# Fitting a nanobody to a DUF5348 protein

An isoleucine on a loop marks this site on a DUF5348 domain-containing protein from Eubacteriales, with several side chains of the starting nanobody gathered around it. Every structure and binding effect here comes from computer prediction, not measurement.

Target sequence: MKQGTLFYDEKNKRYDFHYIDGNGGKRDYGGINCGEVFEFRLNEVWIPARVEMGIDRKWYLVGLPGLKLDGLEVRIE

Starting nanobody: QVQLQESGGGLVQAGGSLRLSCAASGNSIRNKIMGWYRQAPGKERELVAGIDRAGVLKYADSVKGRFTISRDNAKNTVYLQMNSLKPEDTAVYYCAVFDLRSGSSGDFYEYWGQGTQVTVSS

Residues are numbered sequentially along each chain, not by an antibody scheme. The isoleucine is target I55, and all replacements are in the binder.

## CDR2 and CDR3 around target I55 and Y60

Problem: The running best is initially the starting design. Its D52 lies against target G54 and Y60, hydrogen bonding to the latter, and its G103 backbone bonds to target R14. Do D to T at position 52 and G to L at position 103 weaken predicted binding?

Solution: Yes, greatly, and the starting design stays. The variant cannot be placed reliably on the target. Threonine may fail to reach target Y60, but that is only an inference.

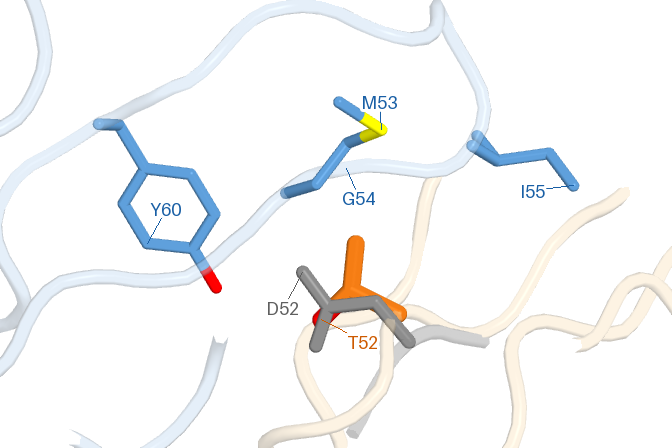
D to T at position 52, laid onto the earlier pose near target G54 and Y60, with the old side chain gray, the new one orange and target residues blue. Throughout, dashed lines are the polar contacts of just the one model drawn; only those that persist from model to model count as bonds in the text.

Problem: Binder F108 rests on target M53 and R57, and G103 bonds to target R14. Compare the running best with a variant carrying G to L at position 103 and F to W at position 108: which is predicted to bind more tightly?

Solution: The variant, and both replacements are carried forward. The pose shifts. Binder L103 meets target N33 and forms a backbone-to-backbone hydrogen bond with target C34, while the larger ring of binder W108 also reaches target I55. Either could explain the gain. Leucine's success here suggests that threonine was the trouble in the previous trial.

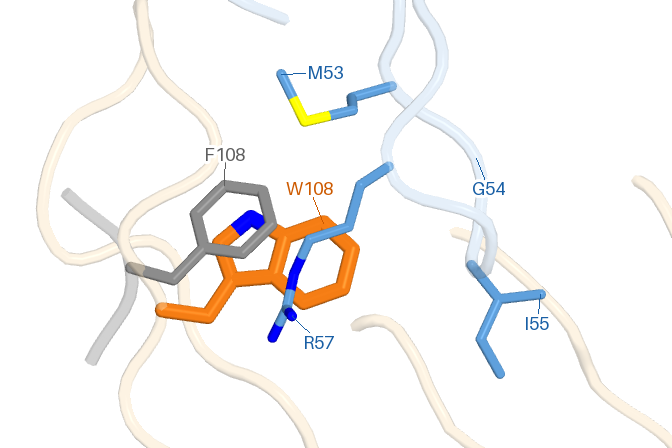
F to W at position 108, with target M53, I55 and R57.

Problem: Binder A54 touches target V62, and binder F98 touches target I55. Do A to G at position 54 and F to M at position 98 impair modelled binding?

Solution: Yes, severely, so neither is kept. The glycine only grazes target V62 and its neighbors, and the methionine finds no lasting partner. Both give up nonpolar contact, a likely cost.

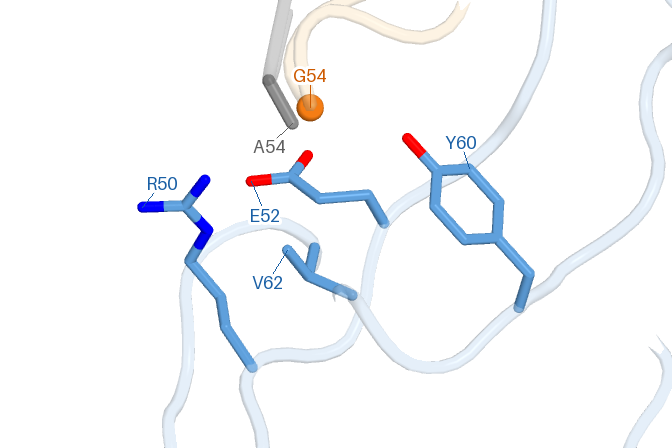
A to G at position 54, with target E52, Y60 and V62.

## Around target C34 and E52

Problem: In the shifted pose, binder L100 sits against target C34. If the binder carried L to W at position 100, would its predicted binding get stronger?

Solution: No, it would weaken, and leucine stays. The tryptophan spreads across target K13, R14, M53 and W59, but binder L103 loses its hold on target N33 and C34. The bulky ring seems to gain its contacts by displacing the rest of the loop.

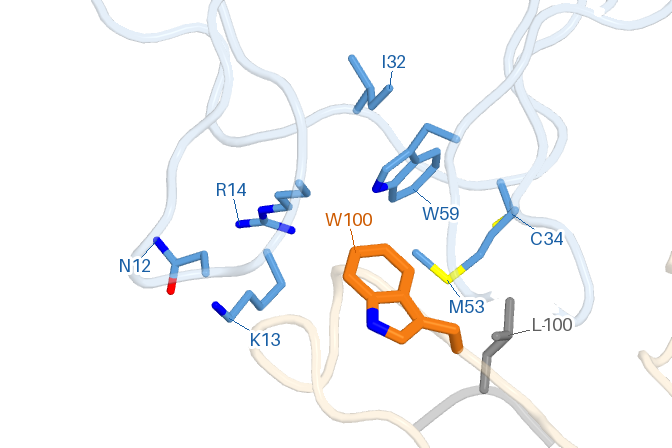
L to W at position 100, with target R14, C34, M53 and W59.

Problem: Binder R53 forms a salt bridge with target E52, close to the like charge of target R50. Binder S105 skims target K13, M53 and W59. Is it true that R to N at position 53 and S to K at position 105 would leave computed binding unaffected?

Solution: No, it would drop sharply, and the pair is discarded. The asparagine offers target E52 a hydrogen bond in place of the salt bridge. The lysine meets target N12, and binder L103 loses its backbone bond. Either lost interaction could matter.

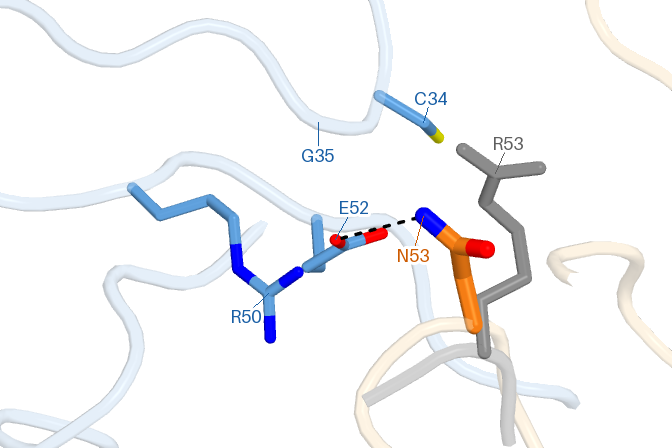
R to N at position 53, with target R50 and E52.

## The flank of target I55

Problem: Binder I33 leans on target I55, which binder G50 just brushes. Do I to V at position 33 and G to Y at position 50 weaken predicted binding?

Solution: Yes, greatly, and neither is kept. No dependable pose emerges. A tyrosine ring may crowd target I55, or the shorter valine may support it less well.

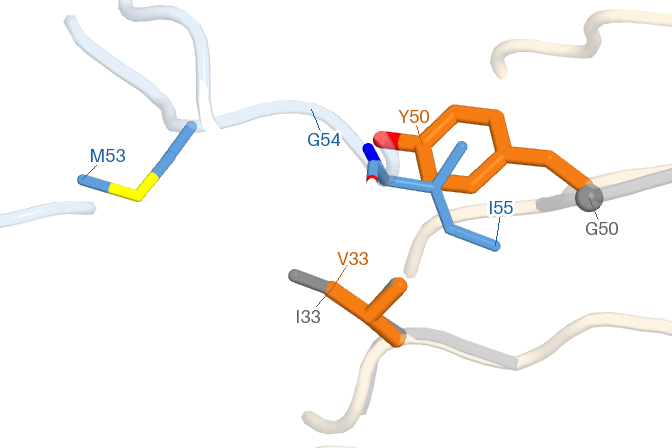
I to V at position 33 and G to Y at position 50, laid onto the earlier pose beside target I55.

## CDR3 between target K13 and R57

Problem: Binder S105 has only glancing contact with target K13, M53 and W59. Which is expected to bind more tightly, the running best or a variant with S to E at position 105?

Solution: The running best, which stays. The glutamate grazes target K13 and M53 but forms no salt bridge. It may pay for partly shielding its charge from water and get nothing back.

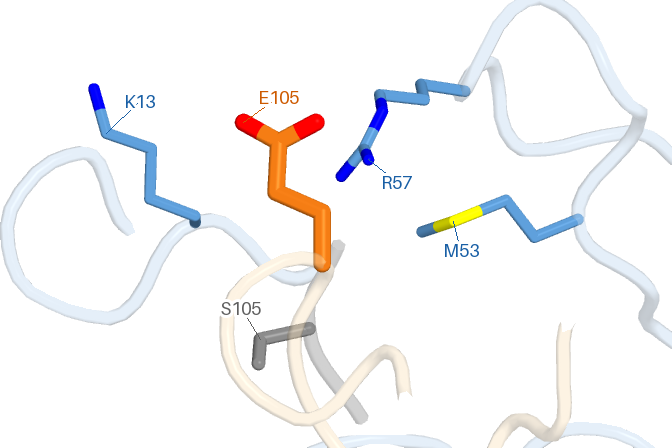
S to E at position 105, with target K13 and M53.

Problem: Does S to T at position 105, replacing that same lightly touching serine, impair modelled binding?

Solution: No, it improves it, and threonine is carried forward. It only brushes target N12, K13 and M53, and binder W108 loses contact with target M53, so the contacts do not explain the gain. A branched side chain might steady the loop.

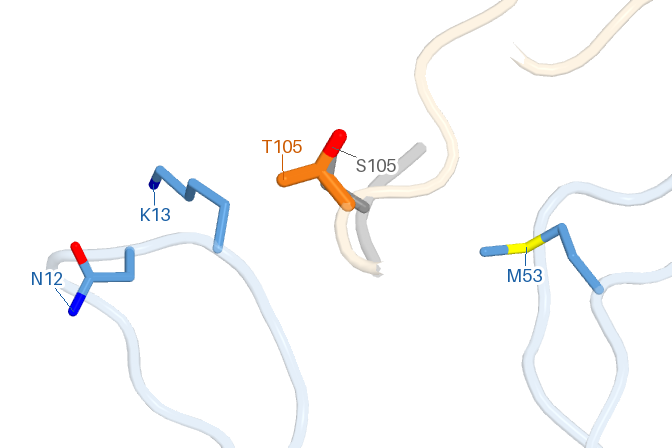
S to T at position 105, with target N12, K13 and M53.

Problem: Binder L100 still rests on target C34. With T105 now in the binder, would L to W at position 100 make predicted binding stronger?

Solution: No, much weaker, and leucine again stays. The tryptophan keeps target C34 and adds target K13, R14, M53 and W59, yet binder L103 again loses its packing and backbone bond. Those interactions appear to be worth more than the ring's wider reach.

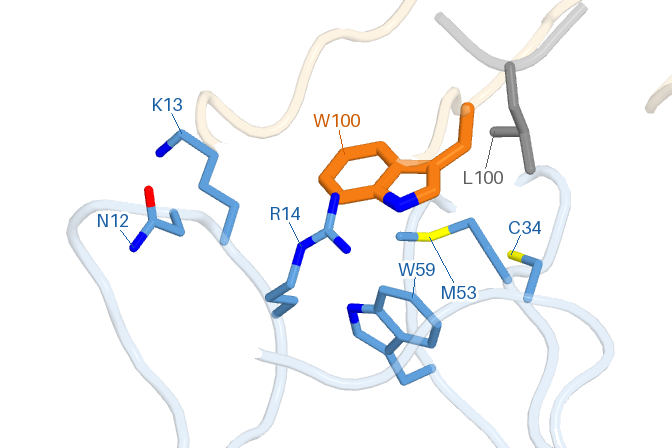
L to W at position 100, with target K13, R14, C34 and W59.

Problem: Binder D107 has no persistent contact with the target. Is it true that D to R at position 107 would leave computed binding unaffected?

Solution: No, it would fall steeply, so aspartate stays. The arginine finds no partner either, but binder L103 loses its backbone bond, S104 leaves target R14, and A54 leaves target V62. The charge reversal may reshape CDR3 or sit badly with a site rich in arginine and lysine.

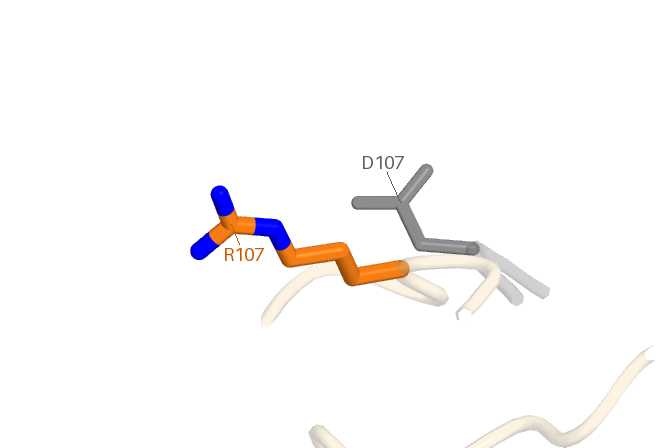
D to R at position 107, with no target residue near enough to draw.

## The backbone at target N33 and C34

Problem: Binder F98 contacts target I55, while binder L103 lies against target N33 and bonds to the target C34 backbone. Do F to W at position 98 and L to I at position 103 weaken predicted binding?

Solution: Yes, greatly, and both are dropped. The tryptophan touches target I55 and R57, but the isoleucine only skims target N33 and loses the backbone bond. Branching next to the main chain may hinder that pairing, though the tryptophan could share the blame.

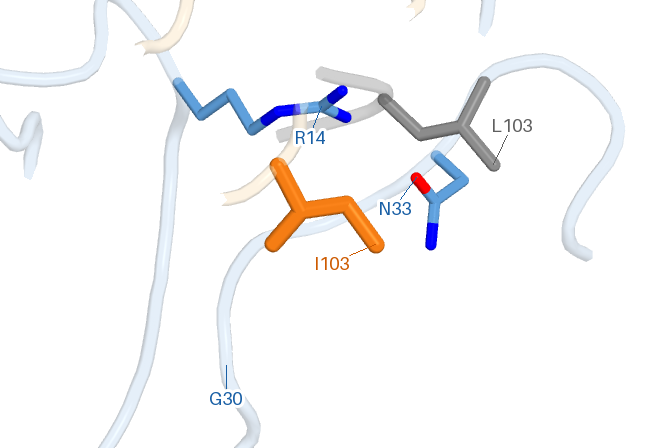
L to I at position 103, with the old binder laid onto the new pose near target R14, G30 and N33.

Problem: Binder V56 rests on target Y60, and binder L103 holds target N33 and C34. Set the running best beside a variant with V to E at position 56 and L to G at position 103: which is predicted to bind more tightly?

Solution: The running best, by far, so it stays. The glutamate hardly reaches target Y60, whose ring probably suits a nonpolar neighbor. The glycine returns to its original bond with target R14, giving up target N33 and C34.

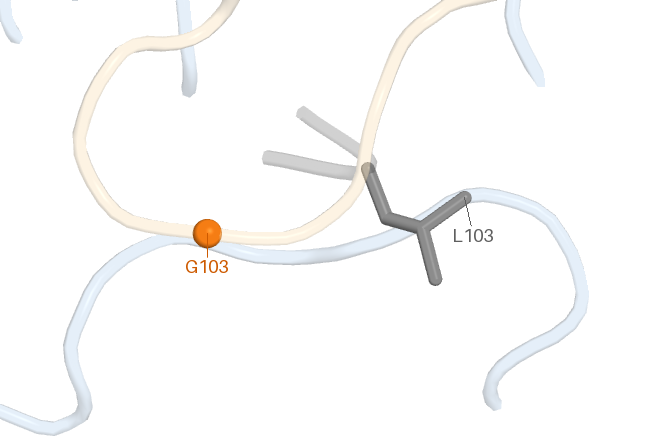
L to G at position 103, with the old binder laid onto the new pose and no target residue near enough to draw.

Problem: Binder L100 touches target C34, and binder L103 engages target N33 and the C34 backbone. Do L to Y at position 100 and L to M at position 103 impair modelled binding?

Solution: Yes, they do, and both leucines stay. The tyrosine still meets target C34 and the methionine keeps the backbone bond, though binder A54 loses target V62. The local contacts do not account for the decline.

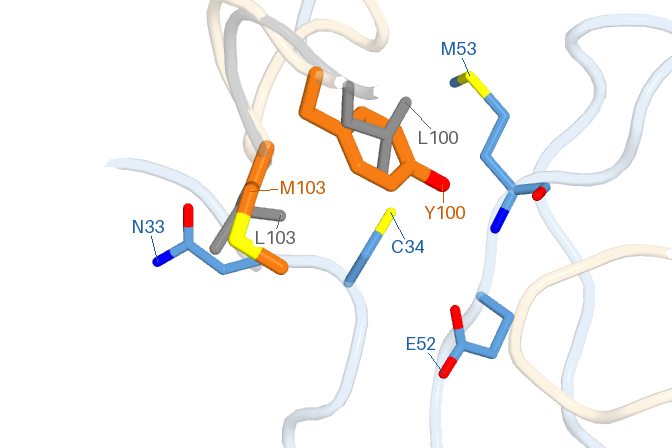
L to Y at position 100 and L to M at position 103, with target N33 and C34.

## Polar partners at target E52, R57 and Y60

Problem: Binder R53 pairs with target E52, and binder L103 with target N33 and C34. If the binder carried R to Y at position 53 and L to M at position 103, would predicted binding get stronger?

Solution: No, it would weaken drastically, and neither is kept. The complex has no trustworthy pose. Since methionine allowed a pose in the previous trial, suspicion falls on the tyrosine, which cannot form the salt bridge.

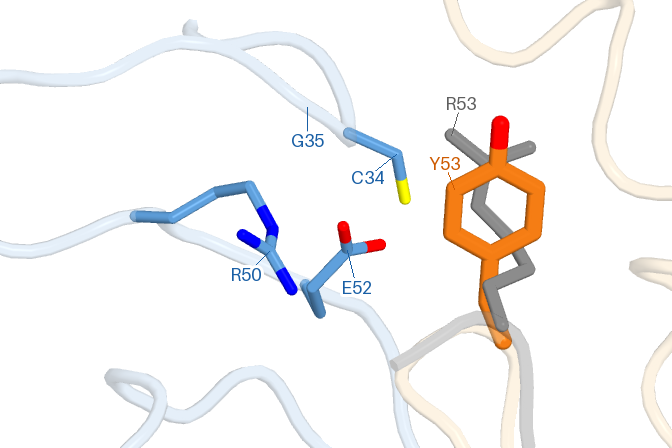
R to Y at position 53, with target C34, R50 and E52.

Problem: Binder D52 touches and hydrogen bonds to target Y60, and binder E110 forms a salt bridge with target R57. Would D to Y at position 52 and E to D at position 110 leave computed binding unaffected?

Solution: No, it would drop a long way, and the pair is rejected. Again the binder cannot be placed with confidence. Tyrosine may be too large beside target Y60, and aspartate may fall short of target R57.

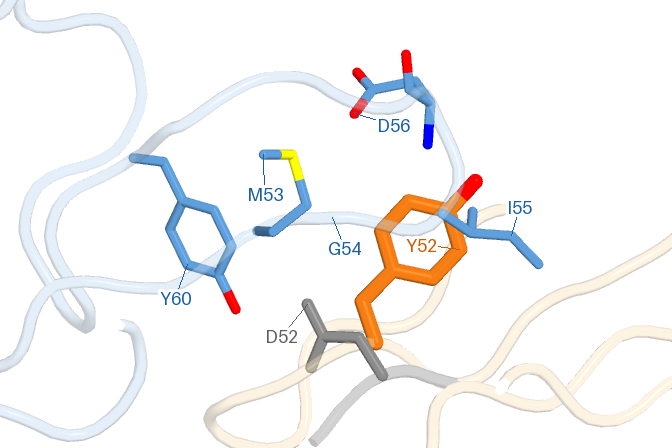
D to Y at position 52, laid onto the earlier pose near target I55 and Y60.

## The loops and their neighbors across the site

Problem: Binder G35 just grazes target I55, and binder S102 has no regular target contact. Do G to P at position 35 and S to D at position 102 weaken predicted binding?

Solution: No, they strengthen it, and both are carried forward. Neither new residue steadily touches the target. Elsewhere, binder S104 gains a backbone hydrogen bond to target N33, W108 regains target M53, and D52 meets target I55 as F98 leaves it. The effect is probably indirect, through loop shape or charge, and cannot be credited to either replacement alone.

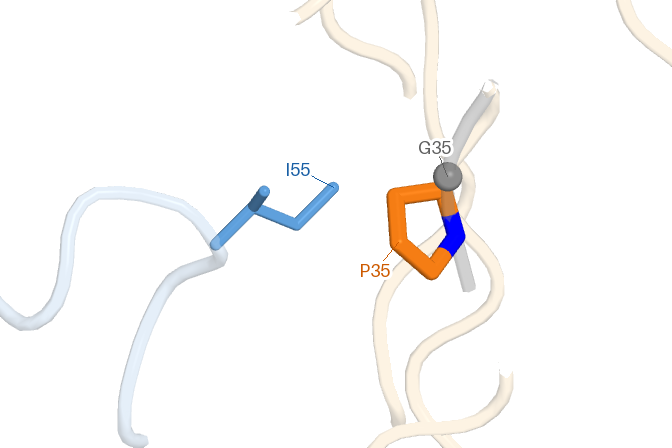
G to P at position 35, with target I55.

Problem: Binder R53 bridges to target E52, and binder G106 lightly touches target C34, M53 and W59. Which is expected to bind more tightly, the running best or a variant with R to K at position 53 and G to A at position 106?

Solution: The running best, by a wide margin, so it stays. The alanine gains contact with target M53 and a backbone bond to target R57, but the lysine scarcely reaches target E52. Positive charge alone seems not to replace arginine's reach, though losing a flexible glycine may also hurt.

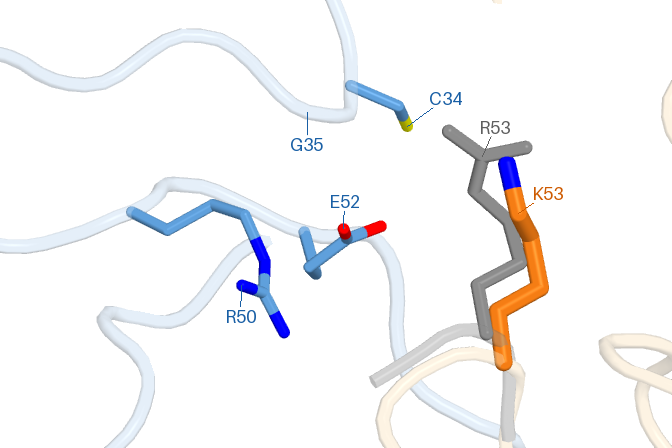
R to K at position 53, with target R50 and E52.

Problem: Binder T105 skims target N12, K13, M53 and W59, and binder W108 covers target M53, I55 and R57. Do T to S at position 105 and W to F at position 108 impair modelled binding?

Solution: Yes, severely, and these reversions are not kept. The serine brushes only target K13, the phenylalanine misses target I55, and binder S104 loses its bond to target N33. This fits the earlier gain from threonine and is consistent with a role for tryptophan.

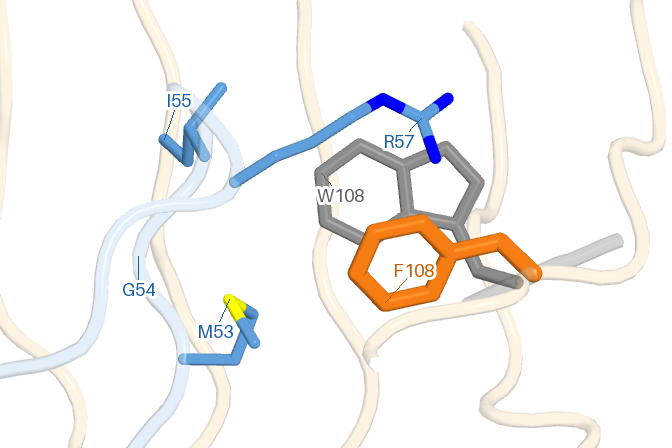
W to F at position 108, with target M53, I55 and R57.

Problem: Binder D52 touches target I55 and bonds to target Y60, while binder G106 grazes target C34, M53 and W59. If the binder carried D to N at position 52 and G to P at position 106, would predicted binding get stronger?

Solution: No, it would become far weaker, and neither is kept. The asparagine retains both contacts and adds a bond to the target M53 backbone, while the proline meets target K11 and N12. However, the pose shifts, and binder A54, V56 and L100 lose their nonpolar partners. Proline may be bending CDR3, though the lost charge could contribute.

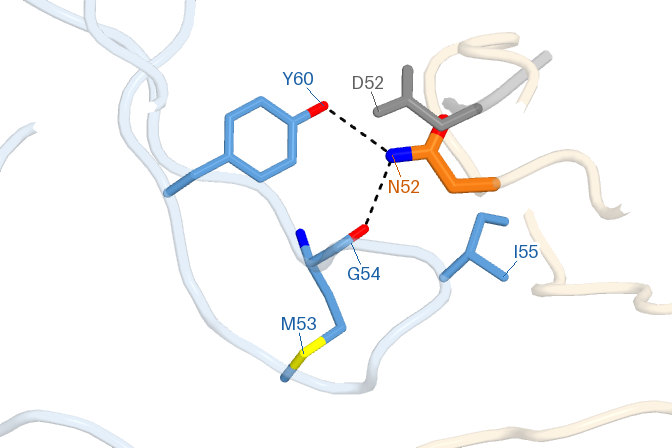
D to N at position 52, with target M53, I55 and Y60.

## What the target wants

The overall best carries P35, D102, L103, T105 and W108. It is predicted to bind far better than the starting design, with a confidently modelled interface.

Final nanobody: QVQLQESGGGLVQAGGSLRLSCAASGNSIRNKIMPWYRQAPGKERELVAGIDRAGVLKYADSVKGRFTISRDNAKNTVYLQMNSLKPEDTAVYYCAVFDLRDLSTGDWYEYWGQGTQVTVSS

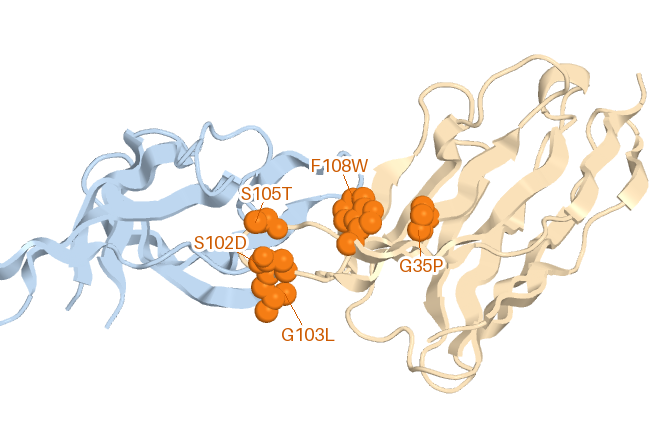
The whole final complex, with the target pale blue, the binder pale orange and side chains that differ from the start as orange spheres.

The predictions favor nonpolar cover for target I55, from binder I33, L47 and a large aromatic at position 108 that also spans target M53 and R57. Small nonpolar residues at binder positions 54 and 56 suit target V62 and Y60. The favored polar partners are binder D52 for target Y60, R53 for target E52 and E110 for target R57.

Along target N33 and C34, the predictions favor leucines at binder positions 100 and 103, with backbone hydrogen bonds from positions 103 and 104. Threonine is preferred at binder position 105. Binder P35 and D102 help as a pair, apparently indirectly.

The binder replacements to avoid are tryptophan at position 100, glutamate at 105 and arginine at 107, each predicted to weaken binding on its own. Replacing binder D52, R53 or G106 also looks risky, although those changes are only tested alongside others. Throughout, the predictions give little reward for extra contacts that cost the backbone pairing with target C34.